# Reading an antibody interface on an ACB domain

One lysine on the target sits where the antibody's chains converge, with a heavy-chain leucine and a light-chain phenylalanine against it and a light-chain aspartate pairing with its charge. It belongs to an ACB domain-containing protein from Ecdysozoa, of which the sequence here may be a single domain. All structures and binding effects below are computed and would need checking by experiment.

Target: MAFEEAADKVKKLKTSPNNDELLELYALYKQGTVGDNNTAKPGMLDMKGKAKWSAWDGKKGTPQAKAKELYIAKVDELVGKYGLQ

Starting antibody Fv: VH: EVQLVESGGGLVQPGGSLRLSCAASGFIFSHNEMNWVRQAPGKGLEWVGEIMSKALSYTTHYAESVKGRFTISRDDSKNSLYLQMNSLKTEDTAVYYCARDLFELAEPTLEEAGLDPWGQGTTVTVSS VL: DIVMTQTPLSLSVTPGQPASISCKSSQSLVDFDGNTFLNWVLQKPGQSPQRLIYEASNRASGVPDRFSGSGSGTDFTLKISRVEAEDVGVYYCMQDRLGITFGQGTKLEIK

Modelled complex:
């Protein structure tokens, strides 16, 4: 409930977050919904996939419930920084 | 309304050079990867190359057919995308389109992907 | 490069009849995240290309529901349940997983 509410808020930020903020949101979301990254690292030519993969992999070992808490906290931070529509 | 407008096409001799521009409006240009796609007369669509956003260091990738001859650049302060074409060949004759990549790095629930919009195109003719 | 192979290259269809276009990729279009990077693009006569379907099965805004996309991995299909006169043009499948590659195109004509 709170996690899904936070995900909806991201769509309503007045200003798009920067790349590092977007990657952190992505990584926490994946860790919270899927858990540890057990996928093969993308090839050298897949630059966008490498960034996402590495961000998610960096959350390995974080329990899913904890990752959801961190996601909610990050969204609240960005709402404070950028505002909601 | 979201728009892309290409310009700079024309007639050029083989071995010559030409620079195309693509003016963007109606969206935050700096957030999106941009692409060039061409279409030779009576032929299908052929990808020319891409340029990433600033967040991915403006990295470029090219189709093998143009690698080493074409260079994509962008100026986010002017909402503009460019294609520098050098050592032109007759087989480079085509309509050249710019297109916005809708896929964003953001979050897994983004609802949009693919190329949208496309510009109207600008014609390049490489002929003796 | 990921090669996209489209069949048929030409279709002539009586209005009101269904149409189906196949697209096969030389590599999987599913990334580690489970996203499928297969798109369908329509170019109507005299017009710029326009987005039709993204992520294999999602219709772009304004695209009628008689268009549907399906498939996974390397095999994809675009179906038009009832072809109308406005559907004429060239249909391209397109992958955007690693660079961008188009199929050869399928020209749809009304018979």
């Amino acid at each position: 409930m709170a996690f899904e509410e936070a995900a909806d808020k991201v769509k309503k930020l007045k200003t798009s977050p920067n790349n590092d903020e977007l990657l952190e949101l992505y990584a926490l979301y994946k860790q919270g919904t899927v858990g540890d990254n057990n996928t093969a690292k993308p090839g050298m030519l897949d630059m966008k996939g490498k960034a996402k993969w590495s961000a998610w992999d960096g959350k390995k070992g974080t329990p899913q419930a904890k990752a959801k808490e961190l996601y909610i906290a990050k969204v609240d931070e960005l709402v404070g920084k950028y505002g909601l529509q | 309304e979201v728009q892309l407008v290409e310009s700079g096409g024309g007639l050029v001799q083989p071995g010559g050079s030409l620079r195309l521009s693509c003016a963007a409006s109606g969206f935050i240009f700096s957030h999106n990867e941009m692409n060039w796609v061409r279409q030779a007369p009576g032929k299908g669509l052929e990808w020319v190359g891409e340029i990433m956003s600033k967040a991915l260091s403006y990295t470029t990738h090219y189709a093998e057919s143009v690698k080493g001859r074409f260079t994509i650049s962008r100026d986010d302060s002017k909402n503009s995308l460019y294609l520098q074409m050098n050592s032109l060949k007759t087989e480079d004759t085509a309509v050249y389109y710019c297109a916005r990549d809708l896929f964003e790095l953001a979050e897994p629930t983004l609802e949009e992907a693919g190329l949208d919009p496309w510009g109207q195109g600008t014609t390049v003719t490489v002929s003796s | 490069d990921i090669v996209m192979t489209q069949t048929p290259l030409s279709l002539s269809v009586t209005p009101g009849q269904p149409a189906s276009i196949s697209c096969k990729s030389s590599q999987s279009l599913v990334d580690f995240d489970g996203n499928t990077f297969l798109n369908w693009v329509l170019q109507k006569p005299g017009q710029s290309p326009q987005r039709l379907i993204y992520e294999a099965s999602n219709r772009a805004s304004g695209v009628p529901d008689r268009f549907s996309g399906s498939g996974s991995g390397t095999d994809f299909t675009l179906k038009i349940s009832r072809v109308e006169a406005e559907d004429v043009g060239v249909y391209y499948c397109m992958q955007d997983r690693l660079g961008i590659t188009f199929g050869q195109g399928t020209k749809l004509e009304i018979k």

Numbering runs sequentially along each chain, not by an antibody scheme. The lysine is target Lys52, and its light-chain partners are Phe32 and Asp33. Nearby, target Lys48 forms salt bridges with heavy-chain Glu33 and Asp101. Each variant is built on the best design so far, the baseline, and compared with it.

## 1. Heavy-chain N32F and L56F

Predicted affinity following heavy-chain N32F and L56F turns out higher, and this variant becomes the baseline. In CDR-H2, Leu56 only grazes target Lys48, whereas Phe56 rests against target Asn19 and Ala51. In CDR-H1, Asn32 has no stable partner and Phe32 just brushes target Ser16.

Heavy-chain His31 also gains contacts with target Ser16 and Tyr82, while CDR-H3 gives up some packing. The broad ring at position 56 looks the likelier contributor, but the mutations arrive together and neither can take the credit.

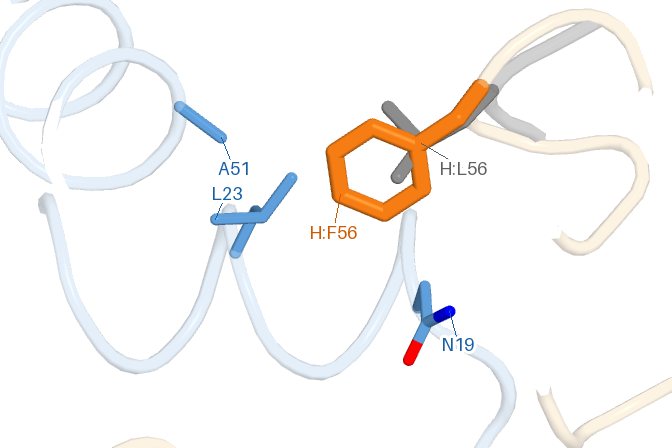
Heavy-chain L56F, with the old binder overlaid on the new pose, showing the old side chain in gray, the new in orange and target Asn19, Leu23 and Ala51 in blue. These views use one predicted model apiece and draw its polar contacts as dashes; the description keeps to bonds found in a majority of the models.

## 2. Heavy-chain F56Y and light-chain D96E

Once heavy-chain F56Y and light-chain D96E are in the sequence, affinity is expected to be lower, so the baseline stays. Heavy-chain Tyr56 only skims target Asn19 and Ala51, where phenylalanine sits snugly. In CDR-L3, Glu96 just reaches target Lys48, whereas Asp96 has no lasting contact. The added hydroxyl may fit poorly, though its effect is not isolated.

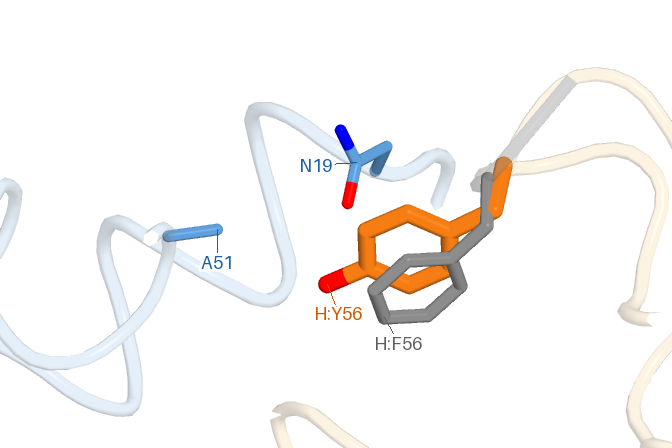
Heavy-chain F56Y beside target Asn19 and Ala51, with the old binder overlaid on the new pose.

## 3. Heavy-chain H31Y

With heavy-chain H31Y, modelled binding weakens, and histidine is kept. Either ring in this CDR-H1 position lies against target Pro17 and Asn18. Histidine, however, hydrogen-bonds to the backbone of target Ser16, while tyrosine bonds to target Tyr82 instead. The longer side chain probably cannot place its polar group for that backbone bond, and packing elsewhere along the heavy chain shifts too.

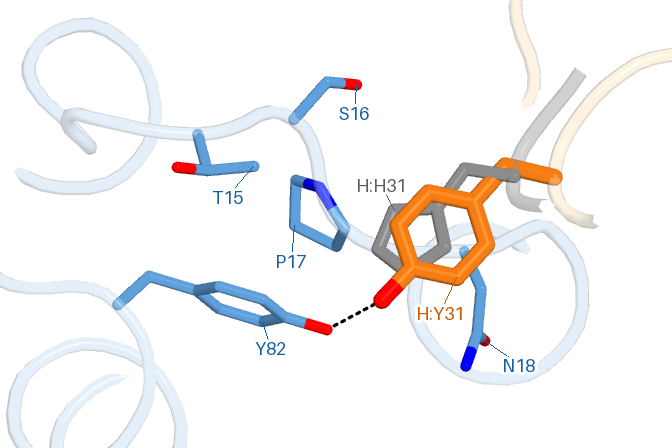
Heavy-chain H31Y among target Thr15, Ser16, Pro17, Asn18 and Tyr82.

## 4. Light-chain F32L and L98A

Computed affinity after light-chain F32L and L98A comes out lower, and neither is retained. In CDR-L1, Phe32 nestles among target Pro42, Gly49, Lys52, Trp53 and Trp56, a natural setting for an aromatic ring. In CDR-L3, Leu98 leans on target Leu45 and Asp46. Neither smaller replacement stays in contact, so lost packing is the likely cause, in unknown proportions.

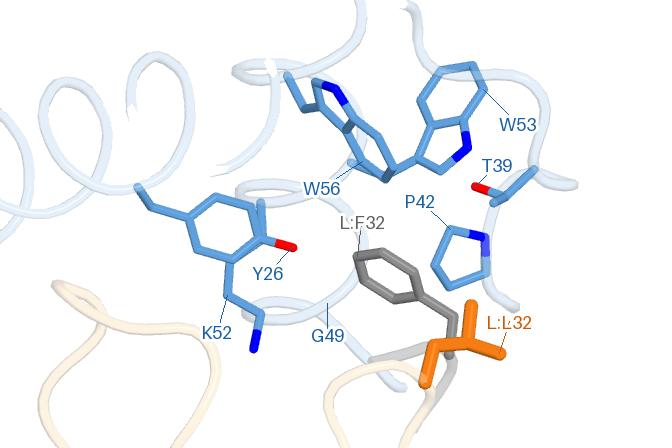
Light-chain F32L with target residues including Pro42, Gly49, Lys52, Trp53 and Trp56.

## 5. Heavy-chain F32L and F56I

Once heavy-chain F32L and F56I are in place, predicted affinity is much lower, and the baseline stands. Heavy-chain Leu32 loses a marginal contact with target Ser16, and heavy-chain Ile56 only glances off target Asn19 and Ala51. A branched side chain seems a poor substitute for the flat ring at 56, although position 32 may share in the loss.

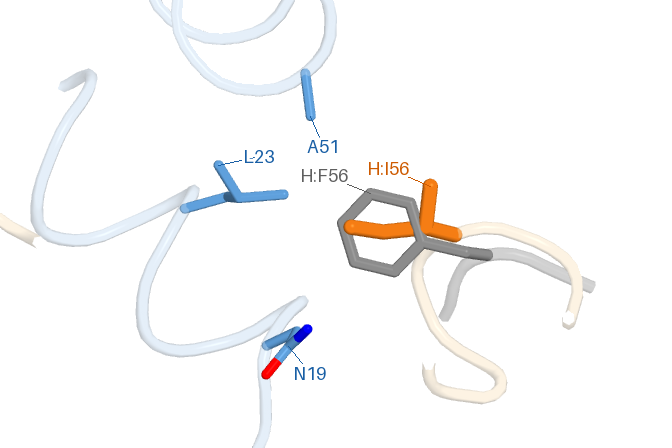
Heavy-chain F56I near target Asn19, Leu23 and Ala51.

## 6. Heavy-chain F103Q and light-chain R97H

With heavy-chain F103Q and light-chain R97H, predicted binding holds about steady, and the baseline is unchanged. In CDR-H3, glutamine gives up most of the phenylalanine's contact with target Lys48. In CDR-L3, histidine replaces the arginine's salt bridge to target Asp46 with a hydrogen bond. New packing may compensate: heavy-chain Met52 meets target Met47, and heavy-chain Leu105 meets target Asn19 and Lys48.

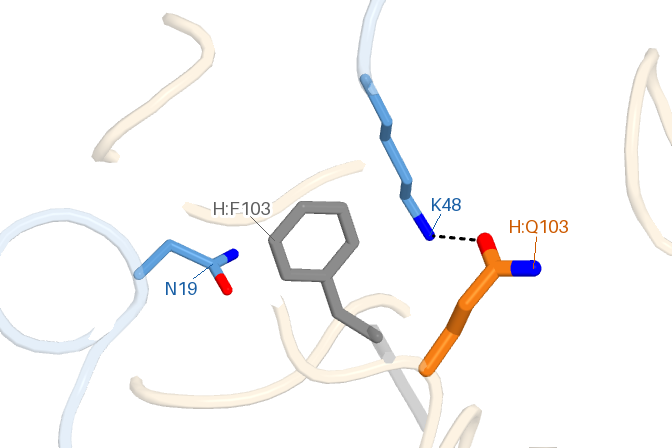
Heavy-chain F103Q beside target Asn19 and Lys48.

## 7. Heavy-chain P108L and light-chain R97L

Modelled affinity following heavy-chain P108L and light-chain R97L is essentially unchanged, and neither is carried forward. Heavy-chain Pro108 lies against target Tyr29, while leucine reaches target Leu25 and Tyr26 instead. Light-chain Leu97 cannot keep the salt bridge to target Asp46. A hydrophobic gain may offset an electrostatic loss, or both may matter little.

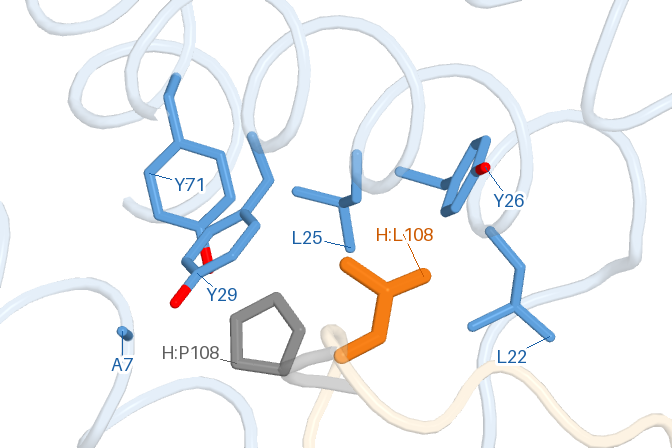
Heavy-chain P108L with target residues including Leu22, Leu25, Tyr26 and Tyr29.

## 8. Heavy-chain H31T and P108V

Once heavy-chain H31T and P108V are introduced, affinity is expected to fall sharply, so both are dropped. Heavy-chain Thr31 still touches target Asn18 but loses the histidine's bond to target Ser16 and its packing with target Pro17 and Tyr82. Heavy-chain Val108 lets go of target Tyr29. CDR-H2 also loses contacts with target Asn19 and Asp20, suggesting that the damage spreads beyond the mutated sites.

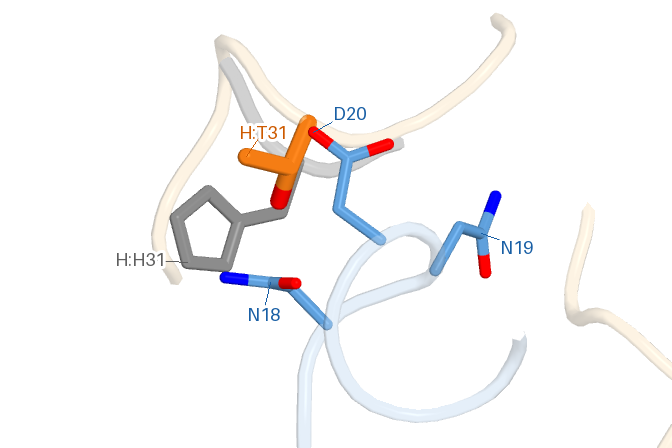
Heavy-chain H31T near target Asn18, Asn19 and Asp20, with the old binder overlaid on the new pose.

## 9. Light-chain D33Y and N35I

With light-chain D33Y and N35I, computed binding weakens greatly, and the baseline remains. Light-chain Asp33 hydrogen-bonds to target Tyr26 and forms salt bridges with target Lys30 and Lys52, while light-chain Asn35 merely brushes the latter. The variant cannot be placed reliably on the target, so its contacts are unknown. Removing the carboxylate from between the lysines is a plausible cause.

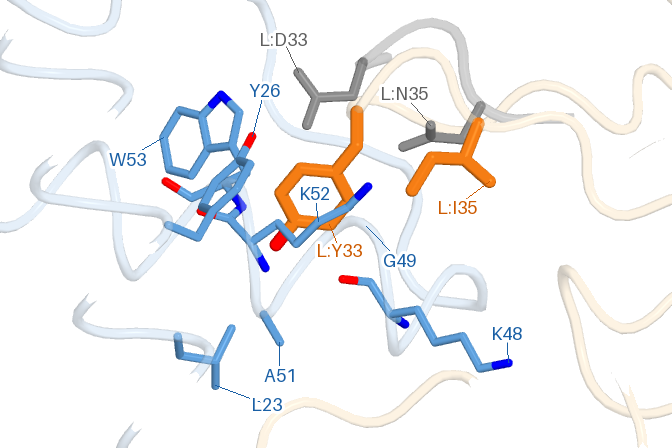
Light-chain D33Y and N35I, with the variant overlaid on the earlier pose, near target residues including Tyr26, Lys48, Lys52 and Trp53.

## 10. Light-chain D33F

Predicted affinity following light-chain D33F turns out far lower, and aspartate stays. Again there is no trustworthy bound arrangement, but here changing position 33 alone is enough. Phenylalanine can neither hydrogen-bond to target Tyr26 nor balance the charges of target Lys30 and Lys52, and aromatic bulk apparently does not make up for that.

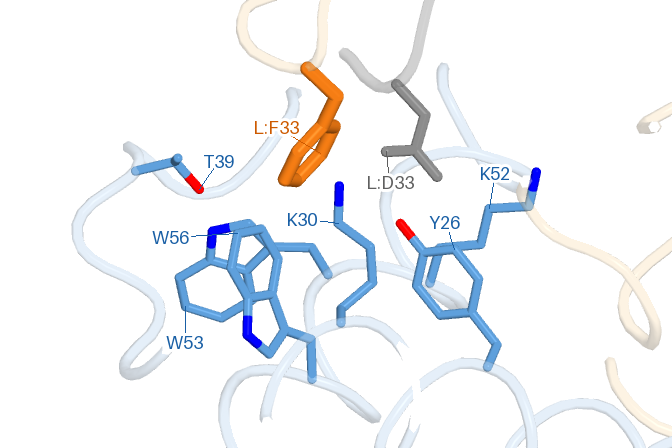
Light-chain D33F with target residues including Tyr26, Lys30 and Lys52.

## 11. Heavy-chain E107D and light-chain L98Y

Once heavy-chain E107D and light-chain L98Y are in the sequence, modelled affinity is lower, and both are set aside. Heavy-chain Glu107 lies along target Tyr29, whereas the shorter aspartate scarcely reaches that ring or target Lys11. Light-chain Tyr98 keeps the leucine's partners, target Leu45 and Asp46. The contacts point to lost reach in CDR-H3, without excluding a cost from the bulkier tyrosine.

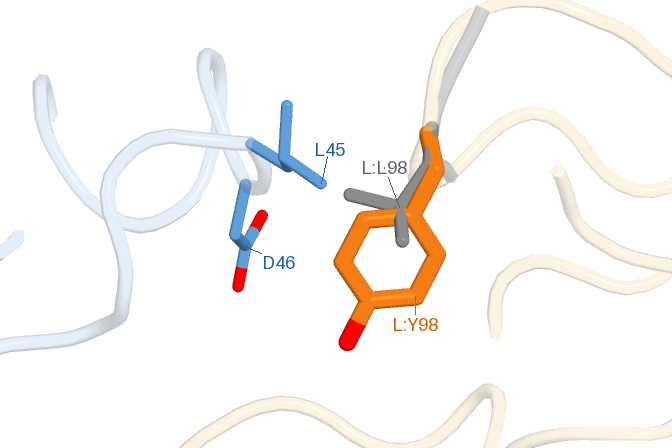
Light-chain L98Y beside target Leu45 and Asp46.

## 12. Heavy-chain F32V and A55S

With heavy-chain F32V and A55S, predicted binding improves, and both enter the baseline. In CDR-H2, Ala55 simply rests against target Asn19 and Asp20. Serine keeps the first contact and hydrogen-bonds to the second, offering the acidic residue a donor with little extra bulk. Heavy-chain Val32 gives up a faint contact with target Ser16. The new bond is an attractive explanation, though valine could also help by shaping its loop.

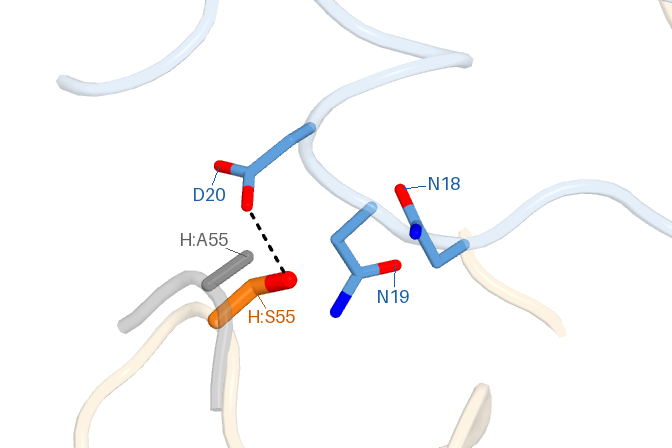
Heavy-chain A55S beside target Asn18, Asn19 and Asp20.

## 13. Heavy-chain I28W and S55R

Computed affinity after heavy-chain I28W and S55R comes out much lower, so neither is kept. Heavy-chain Trp28 touches target Thr15, as isoleucine does. Heavy-chain Arg55 trades the serine's contacts for a salt bridge to target Asp20 and packing against target Leu23.

That looks good locally, but heavy-chain His31 loses its bonds to the backbone of target Ser16 and Asn18 and its contact with target Pro17, gaining a backbone hydrogen bond with target Asn19. The added bulk may push CDR-H1 out of register.

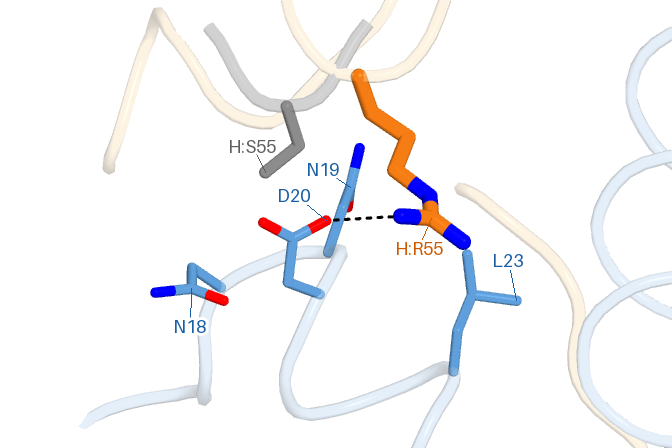
Heavy-chain S55R near target Asn18, Asn19, Asp20 and Leu23.

## 14. Heavy-chain E111R

Once heavy-chain E111R is in place, affinity is predicted to be higher, and this becomes the baseline. Heavy-chain Glu111 pairs with target Lys11 in the starting design, but by now it has no persistent target contact, and neither does arginine. Heavy-chain Leu110 even loses its packing against target Val10. The contacts do not explain this gain.

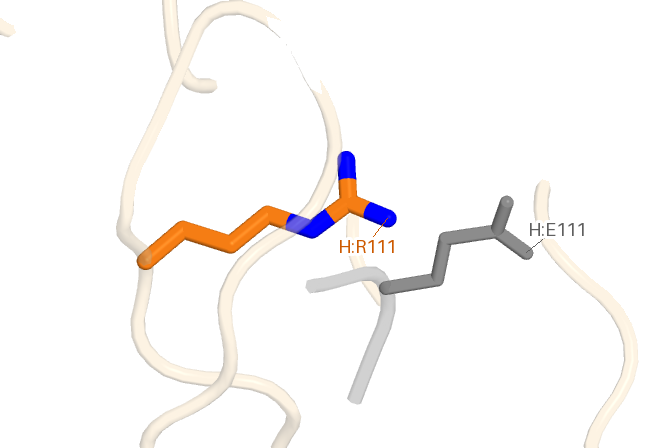
Heavy-chain E111R, with the old binder overlaid on the new pose and no target residue close enough to draw.

## 15. Light-chain D33R

With light-chain D33R, modelled binding weakens severely, and the baseline stands. Arginine still lies against target Tyr26, but loses the aspartate's hydrogen bond and salt bridges and brings positive charge close to target Lys52. Light-chain Asp31 loses its bridge to that lysine as well. Together with the aromatic replacements, this suggests that position 33 needs a compact acidic side chain.

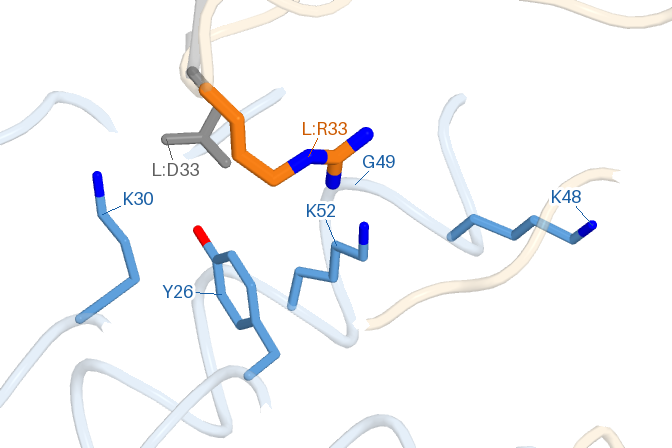
Light-chain D33R among target Tyr26, Lys30, Lys48, Gly49 and Lys52.

## The resulting design and what the target wants

The best design is variant 14, predicted to bind far better than the start. It carries heavy-chain N32V, A55S, L56F and E111R, with the light chain unchanged.

Final sequence: VH: EVQLVESGGGLVQPGGSLRLSCAASGFIFSHVEMNWVRQAPGKGLEWVGEIMSKSFSYTTHYAESVKGRFTISRDDSKNSLYLQMNSLKTEDTAVYYCARDLFELAEPTLREAGLDPWGQGTTVTVSS VL: DIVMTQTPLSLSVTPGQPASISCKSSQSLVDFDGNTFLNWVLQKPGQSPQRLIYEASNRASGVPDRFSGSGSGTDFTLKISRVEAEDVGVYYCMQDRLGITFGQGTKLEIK

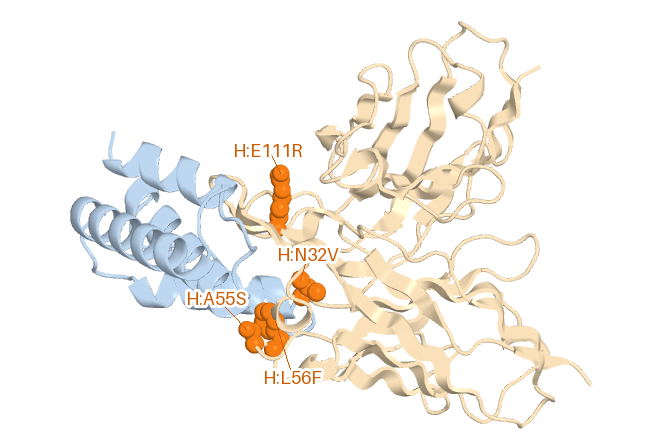
The whole final complex, with the target in pale blue, the binder in pale orange and side chains that differ from the start as orange spheres.

The predictions favor acidic side chains facing the target's lysines. The clearest case is light-chain Asp33, set among target Tyr26, Lys30 and Lys52. Heavy-chain Glu33, Asp101 and Glu112 similarly surround target Lys48, though no variant tests them.

Around those charges, the models favor well-fitted packing: light-chain Phe32 against target Trp53 and Trp56, light-chain Leu98 on target Leu45, and heavy-chain Phe56 over target Asn19 and Ala51. The polar stretch from target Ser16 to Asp20 suits modest hydrogen-bonding groups, namely heavy-chain His31 and Ser55. Apart from His31, these preferences rest on paired mutations. Arginine is also favored over glutamate at heavy-chain 111, for no visible reason.

The predictions argue against aromatic or positive residues at light-chain 33, against trimming the side chains that do the packing, and against bulk that gains a local contact while costing heavy-chain His31 its hold on the target backbone.